Side-chain replacements in an antibody Fv against a MerR family regulator

The target was a MerR family transcriptional regulator from Capnocytophaga, possibly a single domain of it. The site was largely helical, with loops mixed in.

Target sequence: MEERISKEEIIRLYNIEVSFFNDLVSSGLIQTEVINNTTYLHYDQLSAFERFTNWHYDLEVNMAGLEIIHHLLEQIEALKR

Starting Fv: VH: QVQLQESGPGLVKPSETLSLTCTVSGFSISGDIWHWVRQAPGKGLEWLGVIAGDFFAKYNTPFTSRLTISVDTSKNQFSLKLSSVTAADTAVYYCARSFNQGFEHWGQGTLVTVSS VL: EIVLTQSPDFQSVTPKEKVTITCRASQSSNSRKHWYQQKPDQSPKLLIKHATTLESGIPSRFSGSGSGTDFTLTINSLEAEDAATYYCQQKDSKPYTFGQGTKLEIK

Predicted structure:
Amino acid sequence: MEERISKEEIIRLYNIEVSFFNDLVSSGLIQTEVINNTTYLHYDQLSAFERFTNWHYDLEVNMAGLEIIHHLLEQIEALKR
Amino acid sequence: QVQLQESGPGLVKPSETLSLTCTVSGFSISGDIWHWVRQAPGKGLEWLGVIAGDFFAKYNTPFTSRLTISVDTSKNQFSLKLSSVTAADTAVYYCARSFNQGFEHWGQGTLVTVSS
Amino acid sequence: EIVLTQSPDFQSVTPKEKVTITCRASQSSNSRKHWYQQKPDQSPKLLIKHATTLESGIPSRFSGSGSGTDFTLTINSLEAEDAATYYCQQKDSKPYTFGQGTKLEIK
Repeated sequence: MEERISKEEIIRLYNIEVSFFNDLVSSGLIQTEVINNTTYLHYDQLSAFERFTNWHYDLEVNMAGLEIIHHLLEQIEALKR
Repeated sequence: QVQLQESGPGLVKPSETLSLTCTVSGFSISGDIWHWVRQAPGKGLEWLGVIAGDFFAKYNTPFTSRLTISVDTSKNQFSLKLSSVTAADTAVYYCARSFNQGFEHWGQGTLVTVSS
Repeated sequence: EIVLTQSPDFQSVTPKEKVTITCRASQSSNSRKHWYQQKPDQSPKLLIKHATTLESGIPSRFSGSGSGTDFTLTINSLEAEDAATYYCQQKDSKPYTFGQGTKLEIK
């Protein structure tokens, strides 16, 4: 059985704005599946989702900031190789 | 299972620097949000600051000139340094992990006494 | 900054009674209000997050309610082990702040 959670359940469990979830998806920071007109987040995406949520709500990082930070961290890891 | 443990000297002289370390086990410190909170004897809880992974921190306003929070990812630890301490800084110091916007994991706390 | 004022500061209560603790915020804000229980010589323990959501493993006699400036923690049938100090917290705006605490003792 594949482990996944609906967008509606995510929004309820994490108490986030729908627009924030949508922005994470549209920016490519998290990946989702649509099955029978319902959007799902696969469990292997949960840690990334939780990290972006913590940065957004606890550190007041906006979507542009999340994208820049993510890109820069990828560049730093590439340079350490 | 996530566990946090504070360590450091229990006694610090006035005007010196209070230095504490929180060791995290069962979870990687990188990319997550880590807090320090303190509680003076018989008093309430006071949030000191937060650090996100190893890249930036934010501090409660009264502490911005005296407080530094830092991370050592190789040891899976984050630390607190509070300079120029006085008796008013005597407290139990807690490290805490923020998850789902609540502080769901706390260390056991360590008492630091500022006294000559 | 947002100041949280709890009421009462102290209450001596009888087992099985319903207990209500209130938390009033100095400014209206979102629902990022949390409740913690702290027993003597222990770390705080998260009970309620986001004003109303019971944390996993917390007995159902605890509940939270409220919005805007007024928030409430309710213990429906007090147990002896509920003797503790209770703190509300806000994480809507930095600096994050706690209420001054409410100490419950058993008669």

Every structure and outcome here came from computation, with nothing measured at the bench. H: and L: mark the antibody's heavy and light chains, unprefixed residues belong to the target, and numbering is sequential along each chain.

The first candidate changed H:serine 30 to asparagine and H:alanine 52 to leucine. The serine had no stable partner, and the alanine lay against Leu59. The pair was predicted to be neutral, so the start remained the current lead. H:Leu52 added Trp55 and H:Asn30 grazed Glu77, without apparent benefit.

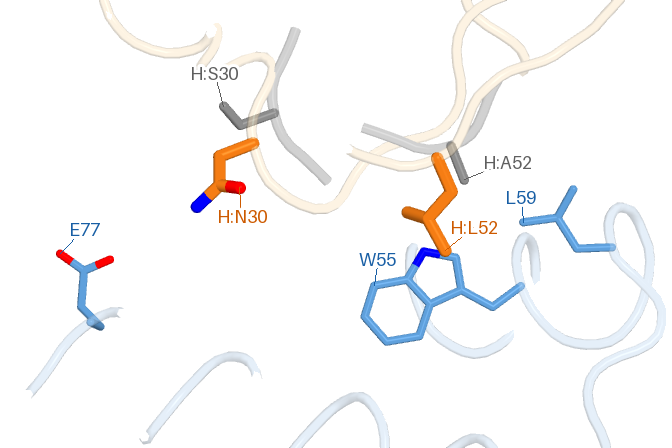
H:alanine 52 to leucine and H:serine 30 to asparagine near Trp55, Leu59 and Glu77, with old side chains gray, new ones orange and target residues blue. Each close-up shows one of several predicted models, with close polar atoms joined by dashes; the text counts only contacts that most of the models share.

Next came H:asparagine 100 to aspartate and L:arginine 32 to histidine. The asparagine had hydrogen-bonded to the Leu13 backbone and touched Tyr14, while the arginine rested on Tyr57. The prediction was deleterious. No reliable binding arrangement emerged, so contacts could not explain it.

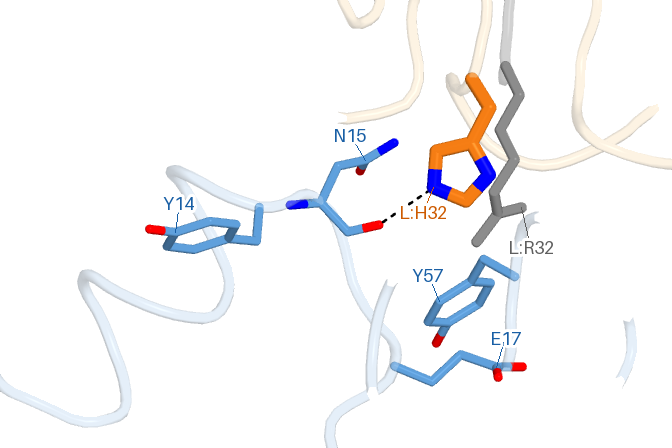
L:arginine 32 to histidine, with Tyr14, Asn15, Glu17 and Tyr57.

Another candidate combined H:isoleucine 33 to valine, H:phenylalanine 56 to valine and L:lysine 94 to serine. The isoleucine had touched Asn54, Trp55 and Leu59, and the phenylalanine Leu59. The lysine had bonded to the Asp58 backbone and paired with Glu60. The set was predicted to be beneficial and became the current lead. H:Val33 met Asn54 and Asp58, H:Val56 kept Leu59, and L:Ser94 hydrogen-bonded to Glu60. Elsewhere, H:Asp32 bonded to Asn54, H:His35 bonded to Asp58, and H:Phe55 reached Leu73. Smaller side chains may have allowed closer seating, though no single replacement could be credited.

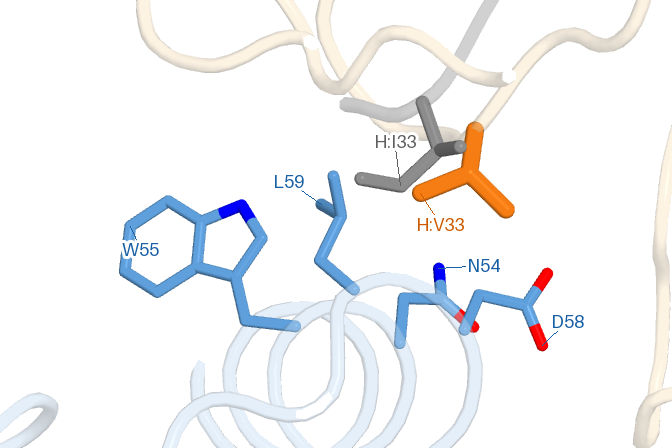
H:isoleucine 33 to valine, with Asn54, Trp55, Asp58 and Leu59.

H:glutamine 101 to arginine then altered a residue lying against Tyr57. This was predicted to be deleterious. The arginine kept Tyr57 and bonded to the Asn15 backbone, and L:Arg32 gained a salt bridge to Glu17, leaving the decline unexplained.

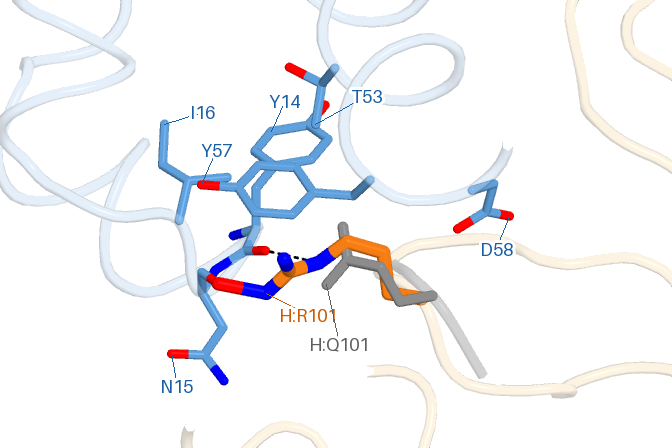
H:glutamine 101 to arginine, with Tyr14, Asn15 and Tyr57.

H:alanine 52 to leucine returned alone, the alanine now touching Trp55 and Leu59. Predicted to be beneficial, it joined the current lead. Leucine kept both partners and reached Ile69, probably filling a hydrophobic patch more fully. The H:Gly31 backbone also bonded to Trp55, and L:Arg32 paired with Glu17. Its earlier neutral showing suggested that the benefit depended on the surrounding residues.

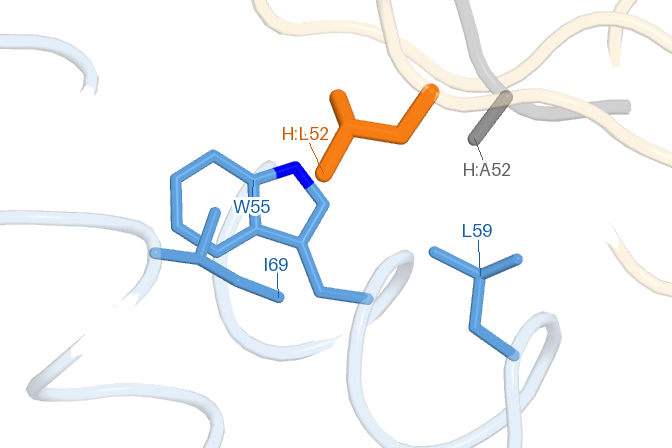
H:alanine 52 to leucine, with Trp55, Leu59 and Ile69.

The following candidate carried H:serine 30 to aspartate and H:glutamine 101 to arginine. The serine was unengaged, while the glutamine bonded to the Tyr14 backbone and touched Tyr57. The computed effect was strongly deleterious. H:Asp30 sat near the similarly negative Glu77, H:Arg101 only brushed Leu13, and L:Arg32 lost its bonds to Glu17 and Tyr57. Both repulsion and lost bonds plausibly contributed.

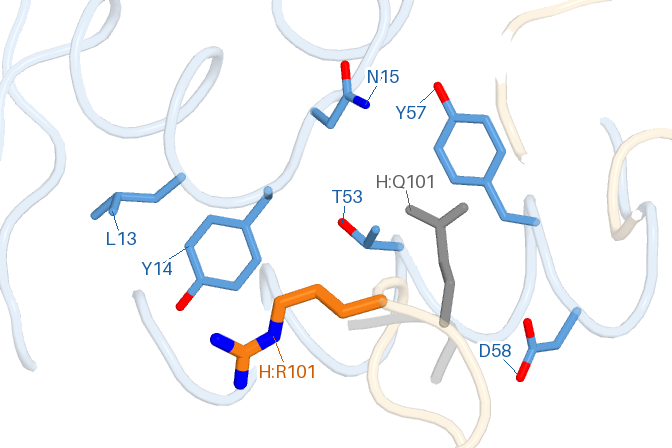
H:glutamine 101 to arginine, with Leu13, Tyr14 and Tyr57.

H:phenylalanine 55 to tryptophan was paired with L:tyrosine 96 to isoleucine. The phenylalanine had rested on Leu73, and the tyrosine had lain against Asp58 while bonding to the Tyr57 and Asp58 backbone. This too was predicted to be strongly deleterious. H:Trp55 touched the target's Trp55 and Leu73, but L:Ile96 found no lasting partner, and H:His35, H:Leu52 and H:Val56 each lost packing. Added bulk, the missing ring, or both may have disturbed the fit.

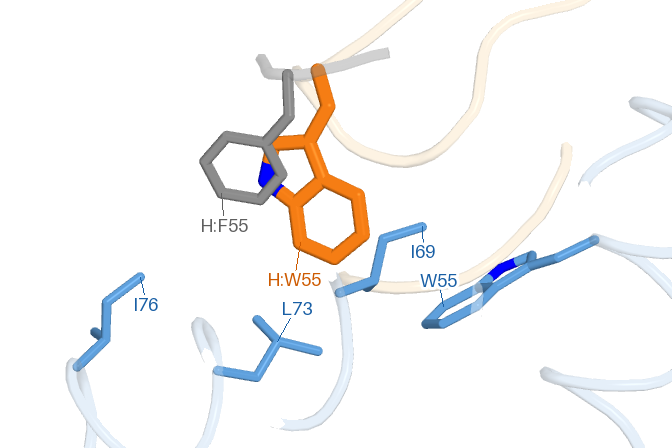
H:phenylalanine 55 to tryptophan, with the target's Trp55, Ile69, Leu73 and Ile76.

H:serine 98 to arginine and L:tyrosine 96 to phenylalanine replaced two hydrogen-bond partners of Asp58. A large deleterious effect was predicted. H:Arg98 formed a salt bridge with Asp58 and L:Phe96 kept the ring contact, but H:Leu52 lost Ile69 and H:Asn100 lost its Leu13 bond. The arginine was possibly too large here despite its complementary charge.

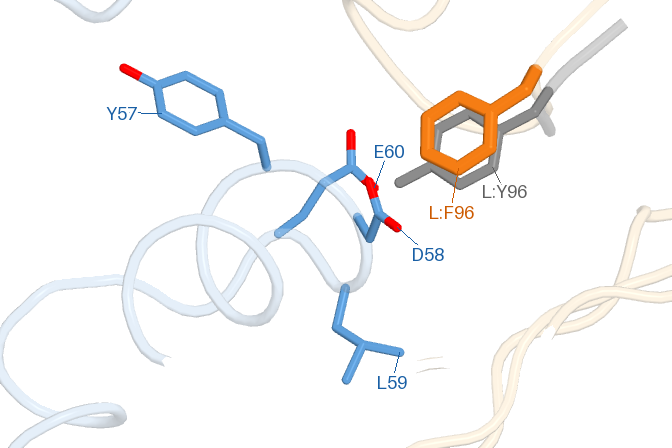
L:tyrosine 96 to phenylalanine, with Tyr57, Asp58, Leu59 and Glu60.

Then came H:histidine 35 to asparagine, L:serine 31 to glutamate and L:serine 94 to arginine. The old residues had, respectively, bonded to Asp58, grazed Asn15 and bonded to Glu60. The combination was predicted to be strongly deleterious. The complex could not be modelled with confidence, so the cause stayed open.

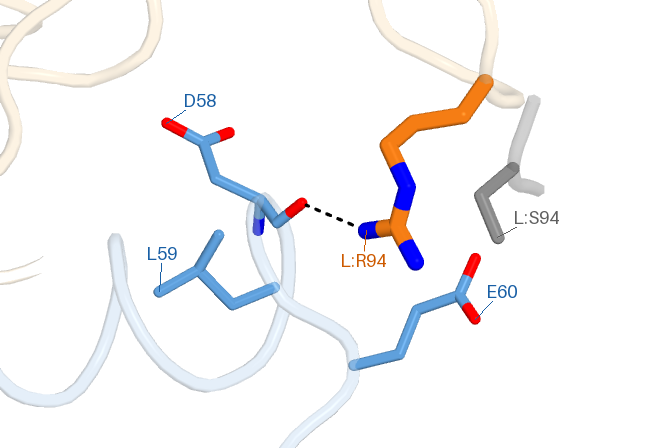
L:serine 94 to arginine, with Asp58, Leu59 and Glu60.

H:serine 30 to asparagine was next tried with H:serine 98 to threonine. Only the latter serine had a regular partner, Asp58. The prediction was beneficial, and both entered the current lead. H:Asn30 hydrogen-bonded to Glu77. H:Thr98 kept the Asp58 bond, nestled against Asn54 and Asp58, and bonded to Asn54 through its backbone. A neutral donor likely suited Glu77, while threonine added a methyl group without giving up the hydroxyl.

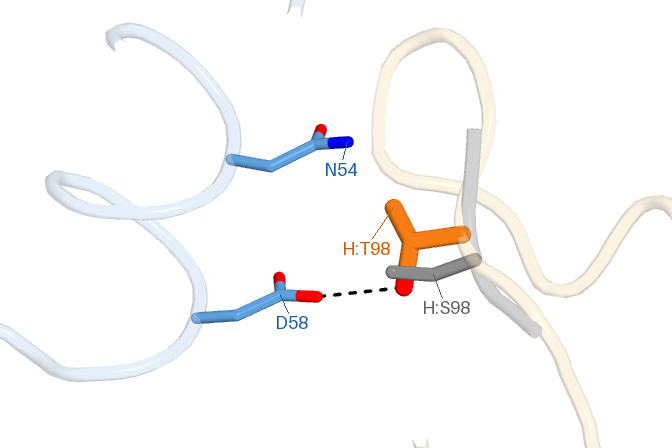
H:serine 98 to threonine, with Asn54 and Asp58.

The next replacements were H:leucine 52 to phenylalanine, L:arginine 32 to threonine and L:serine 94 to aspartate. The leucine had covered Trp55, Leu59 and Ile69, the arginine had held Glu17 and Tyr57, and the serine Glu60. They were predicted to be strongly deleterious. The antibody shifted, H:Phe52 lay on Asp58 and Leu59, and both new light-chain residues disengaged. Removing a positive charge and adding a negative one probably suited this acidic surface poorly.

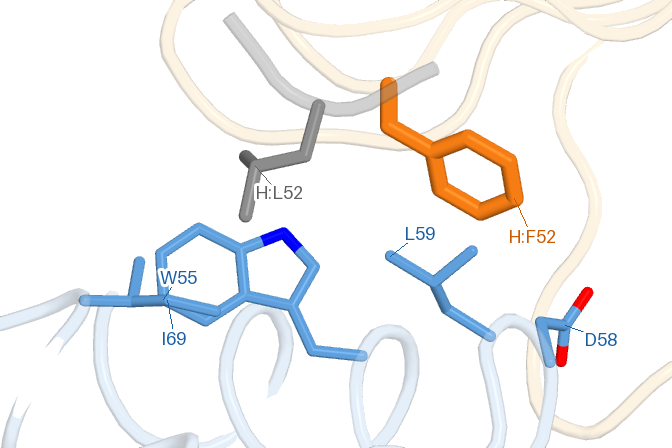
H:leucine 52 to phenylalanine, with Trp55, Asp58, Leu59 and Ile69.

Another set comprised H:aspartate 32 to glutamate, H:phenylalanine 55 to isoleucine and L:tyrosine 96 to phenylalanine. The aspartate had bonded to Asn54, the phenylalanine had touched Leu73 and Ile76, and the tyrosine had bonded to the Tyr57 and Asp58 backbone. With a beneficial prediction, this became the current lead. H:Glu32 formed a salt bridge with Arg51, perhaps through its longer reach. H:Ile55 kept both hydrophobic partners and L:Phe96 stayed against Asp58, although H:Thr98 lost its Asn54 bond. The tyrosine hydroxyl appeared dispensable in this setting.

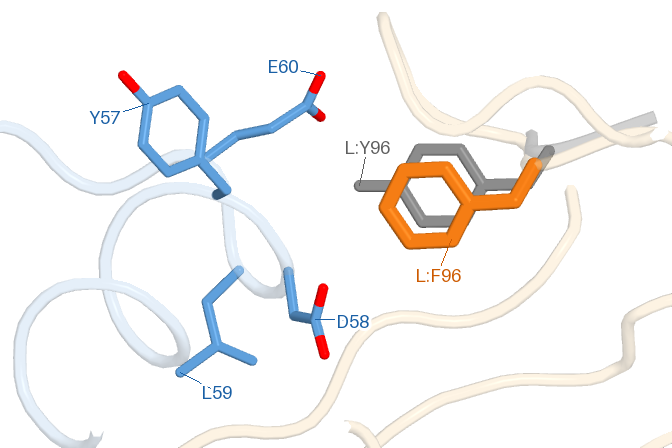
L:tyrosine 96 to phenylalanine, with Tyr57, Asp58, Leu59 and Glu60.

H:valine 33 to histidine changed a residue surrounded by Asn54, Trp55, Asp58 and Leu59. On its own it was predicted to be strongly deleterious. There was no trustworthy structure to inspect, but a larger, polar ring may not have fitted that space.

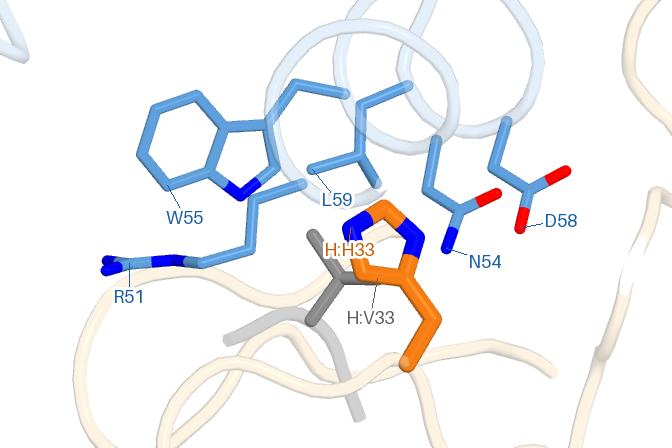
H:valine 33 to histidine, with Arg51, Asn54, Trp55, Asp58 and Leu59.

H:glutamine 101 to arginine was combined with L:aspartate 92 to tyrosine. The glutamine had held Tyr14 and Tyr57, and the aspartate had skimmed Glu60. The modelled outcome was deleterious. L:Tyr92 stayed marginal and H:Arg101 bonded to the Tyr14 and Asn15 backbone, but L:Arg32 lost bonds to Asn15 and Tyr57, and L:His50 its bond to Asn15. The new arginine may have competed with its neighbours.

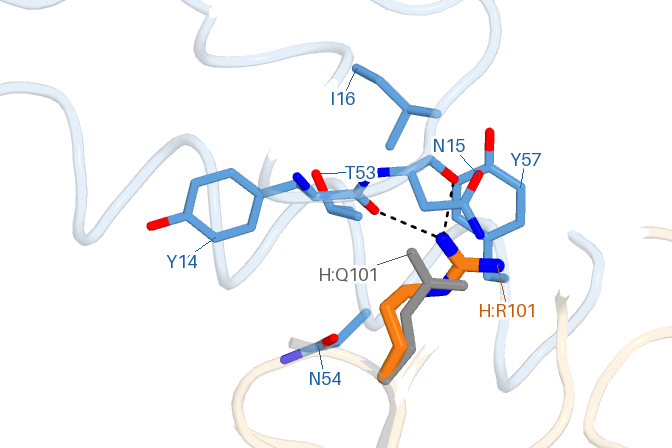
H:glutamine 101 to arginine, with Tyr14, Asn15 and Tyr57.

L:serine 31 to threonine altered a residue whose backbone bonded to Asn15. It was predicted to be neutral and was not kept. Threonine also bonded to Asn15, apparently an even trade.

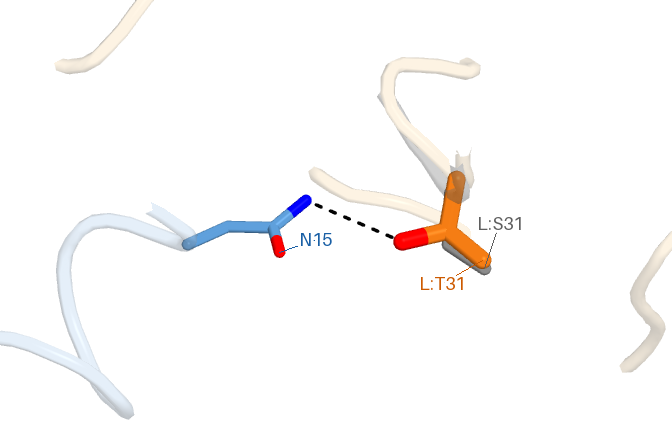
L:serine 31 to threonine, with Asn15.

H:glycine 53 to asparagine, H:glutamine 101 to arginine and L:serine 29 to valine came together. Only the glutamine had steady partners, Tyr14 and Tyr57. The prediction was neutral, and the current lead stood. H:Asn53 brushed Leu73 and L:Val29 stayed clear. H:Arg101 added an Asn15 backbone bond while L:Arg32 lost bonds to Asn15 and Tyr57, so gains and losses perhaps cancelled.

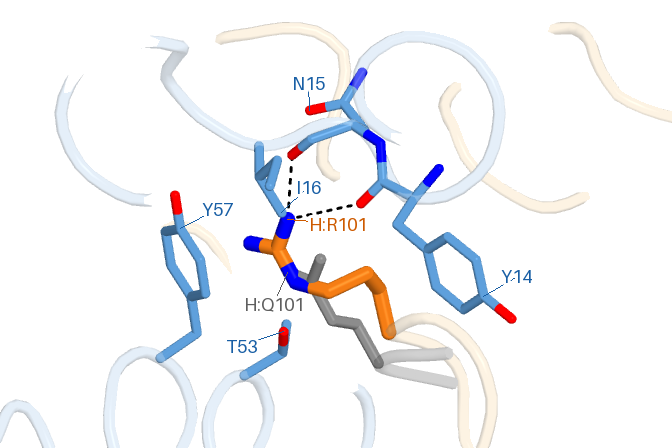
H:glutamine 101 to arginine, with Tyr14, Asn15, Ile16 and Tyr57.

H:glutamine 101 to arginine was also joined by H:phenylalanine 103 to leucine and H:glutamate 104 to serine. Again, only the glutamine had engaged the target. This was predicted to be deleterious. H:Leu103 and H:Ser104 remained out of contact and H:Arg101 added its Asn15 bond. Despite some gains elsewhere, H:Val33 lost Trp55, L:Arg32 its Tyr57 bond and L:His50 its Asn15 bond, which may have mattered more.

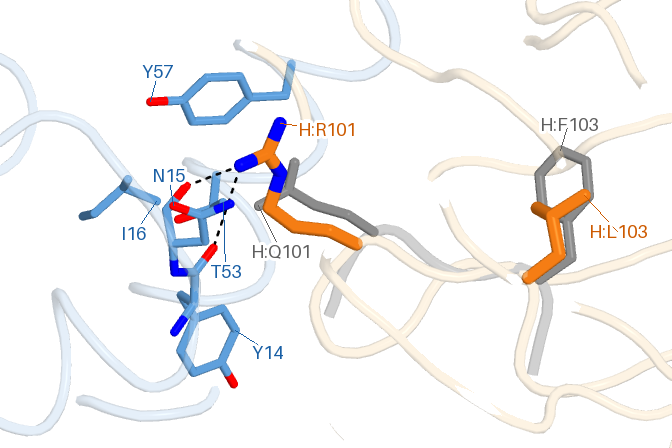
H:glutamine 101 to arginine and H:phenylalanine 103 to leucine, with Tyr14, Asn15 and Tyr57.

The best design overall was predicted to be far better than the start. It carried H:Asn30, H:Glu32, H:Val33, H:Leu52, H:Ile55, H:Val56, H:Thr98, L:Ser94 and L:Phe96.

Final Fv: VH: QVQLQESGPGLVKPSETLSLTCTVSGFSINGEVWHWVRQAPGKGLEWLGVILGDIVAKYNTPFTSRLTISVDTSKNQFSLKLSSVTAADTAVYYCARTFNQGFEHWGQGTLVTVSS VL: EIVLTQSPDFQSVTPKEKVTITCRASQSSNSRKHWYQQKPDQSPKLLIKHATTLESGIPSRFSGSGSGTDFTLTINSLEAEDAATYYCQQKDSSPFTFGQGTKLEIK

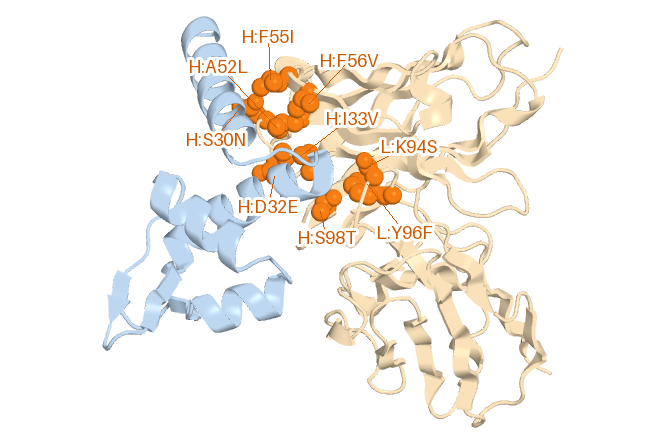
The final complex, with the target pale blue, the antibody pale orange and side chains differing from the start as orange spheres.

The predictions favored a close fit around Asp58: hydrogen bonds from H:His35 and H:Thr98, a positive charge at L:Lys91 and an aromatic ring at L:96. The hydrophobic stretch of Trp55, Leu59, Ile69, Leu73 and Ile76 was best served by modest aliphatic side chains at H:33, H:52, H:55 and H:56, though only the benefit of H:Leu52 was isolated. Around the edge, the favored design placed neutral polar residues at H:30 and L:94 opposite Glu77 and Glu60, glutamate at H:32 opposite Arg51, arginine at L:32 by Glu17 and Tyr57, and amides at H:100 and H:101 along the Leu13 and Tyr14 backbone.

The predictions disfavored histidine at H:33 and combinations that put bulkier residues at H:52, H:55 or H:98, or acids beside Glu60 or Glu77. Arginine at H:101 never appeared in an improved candidate, even when it added a hydrogen bond, so a new contact was worth judging together with what its neighbours lost.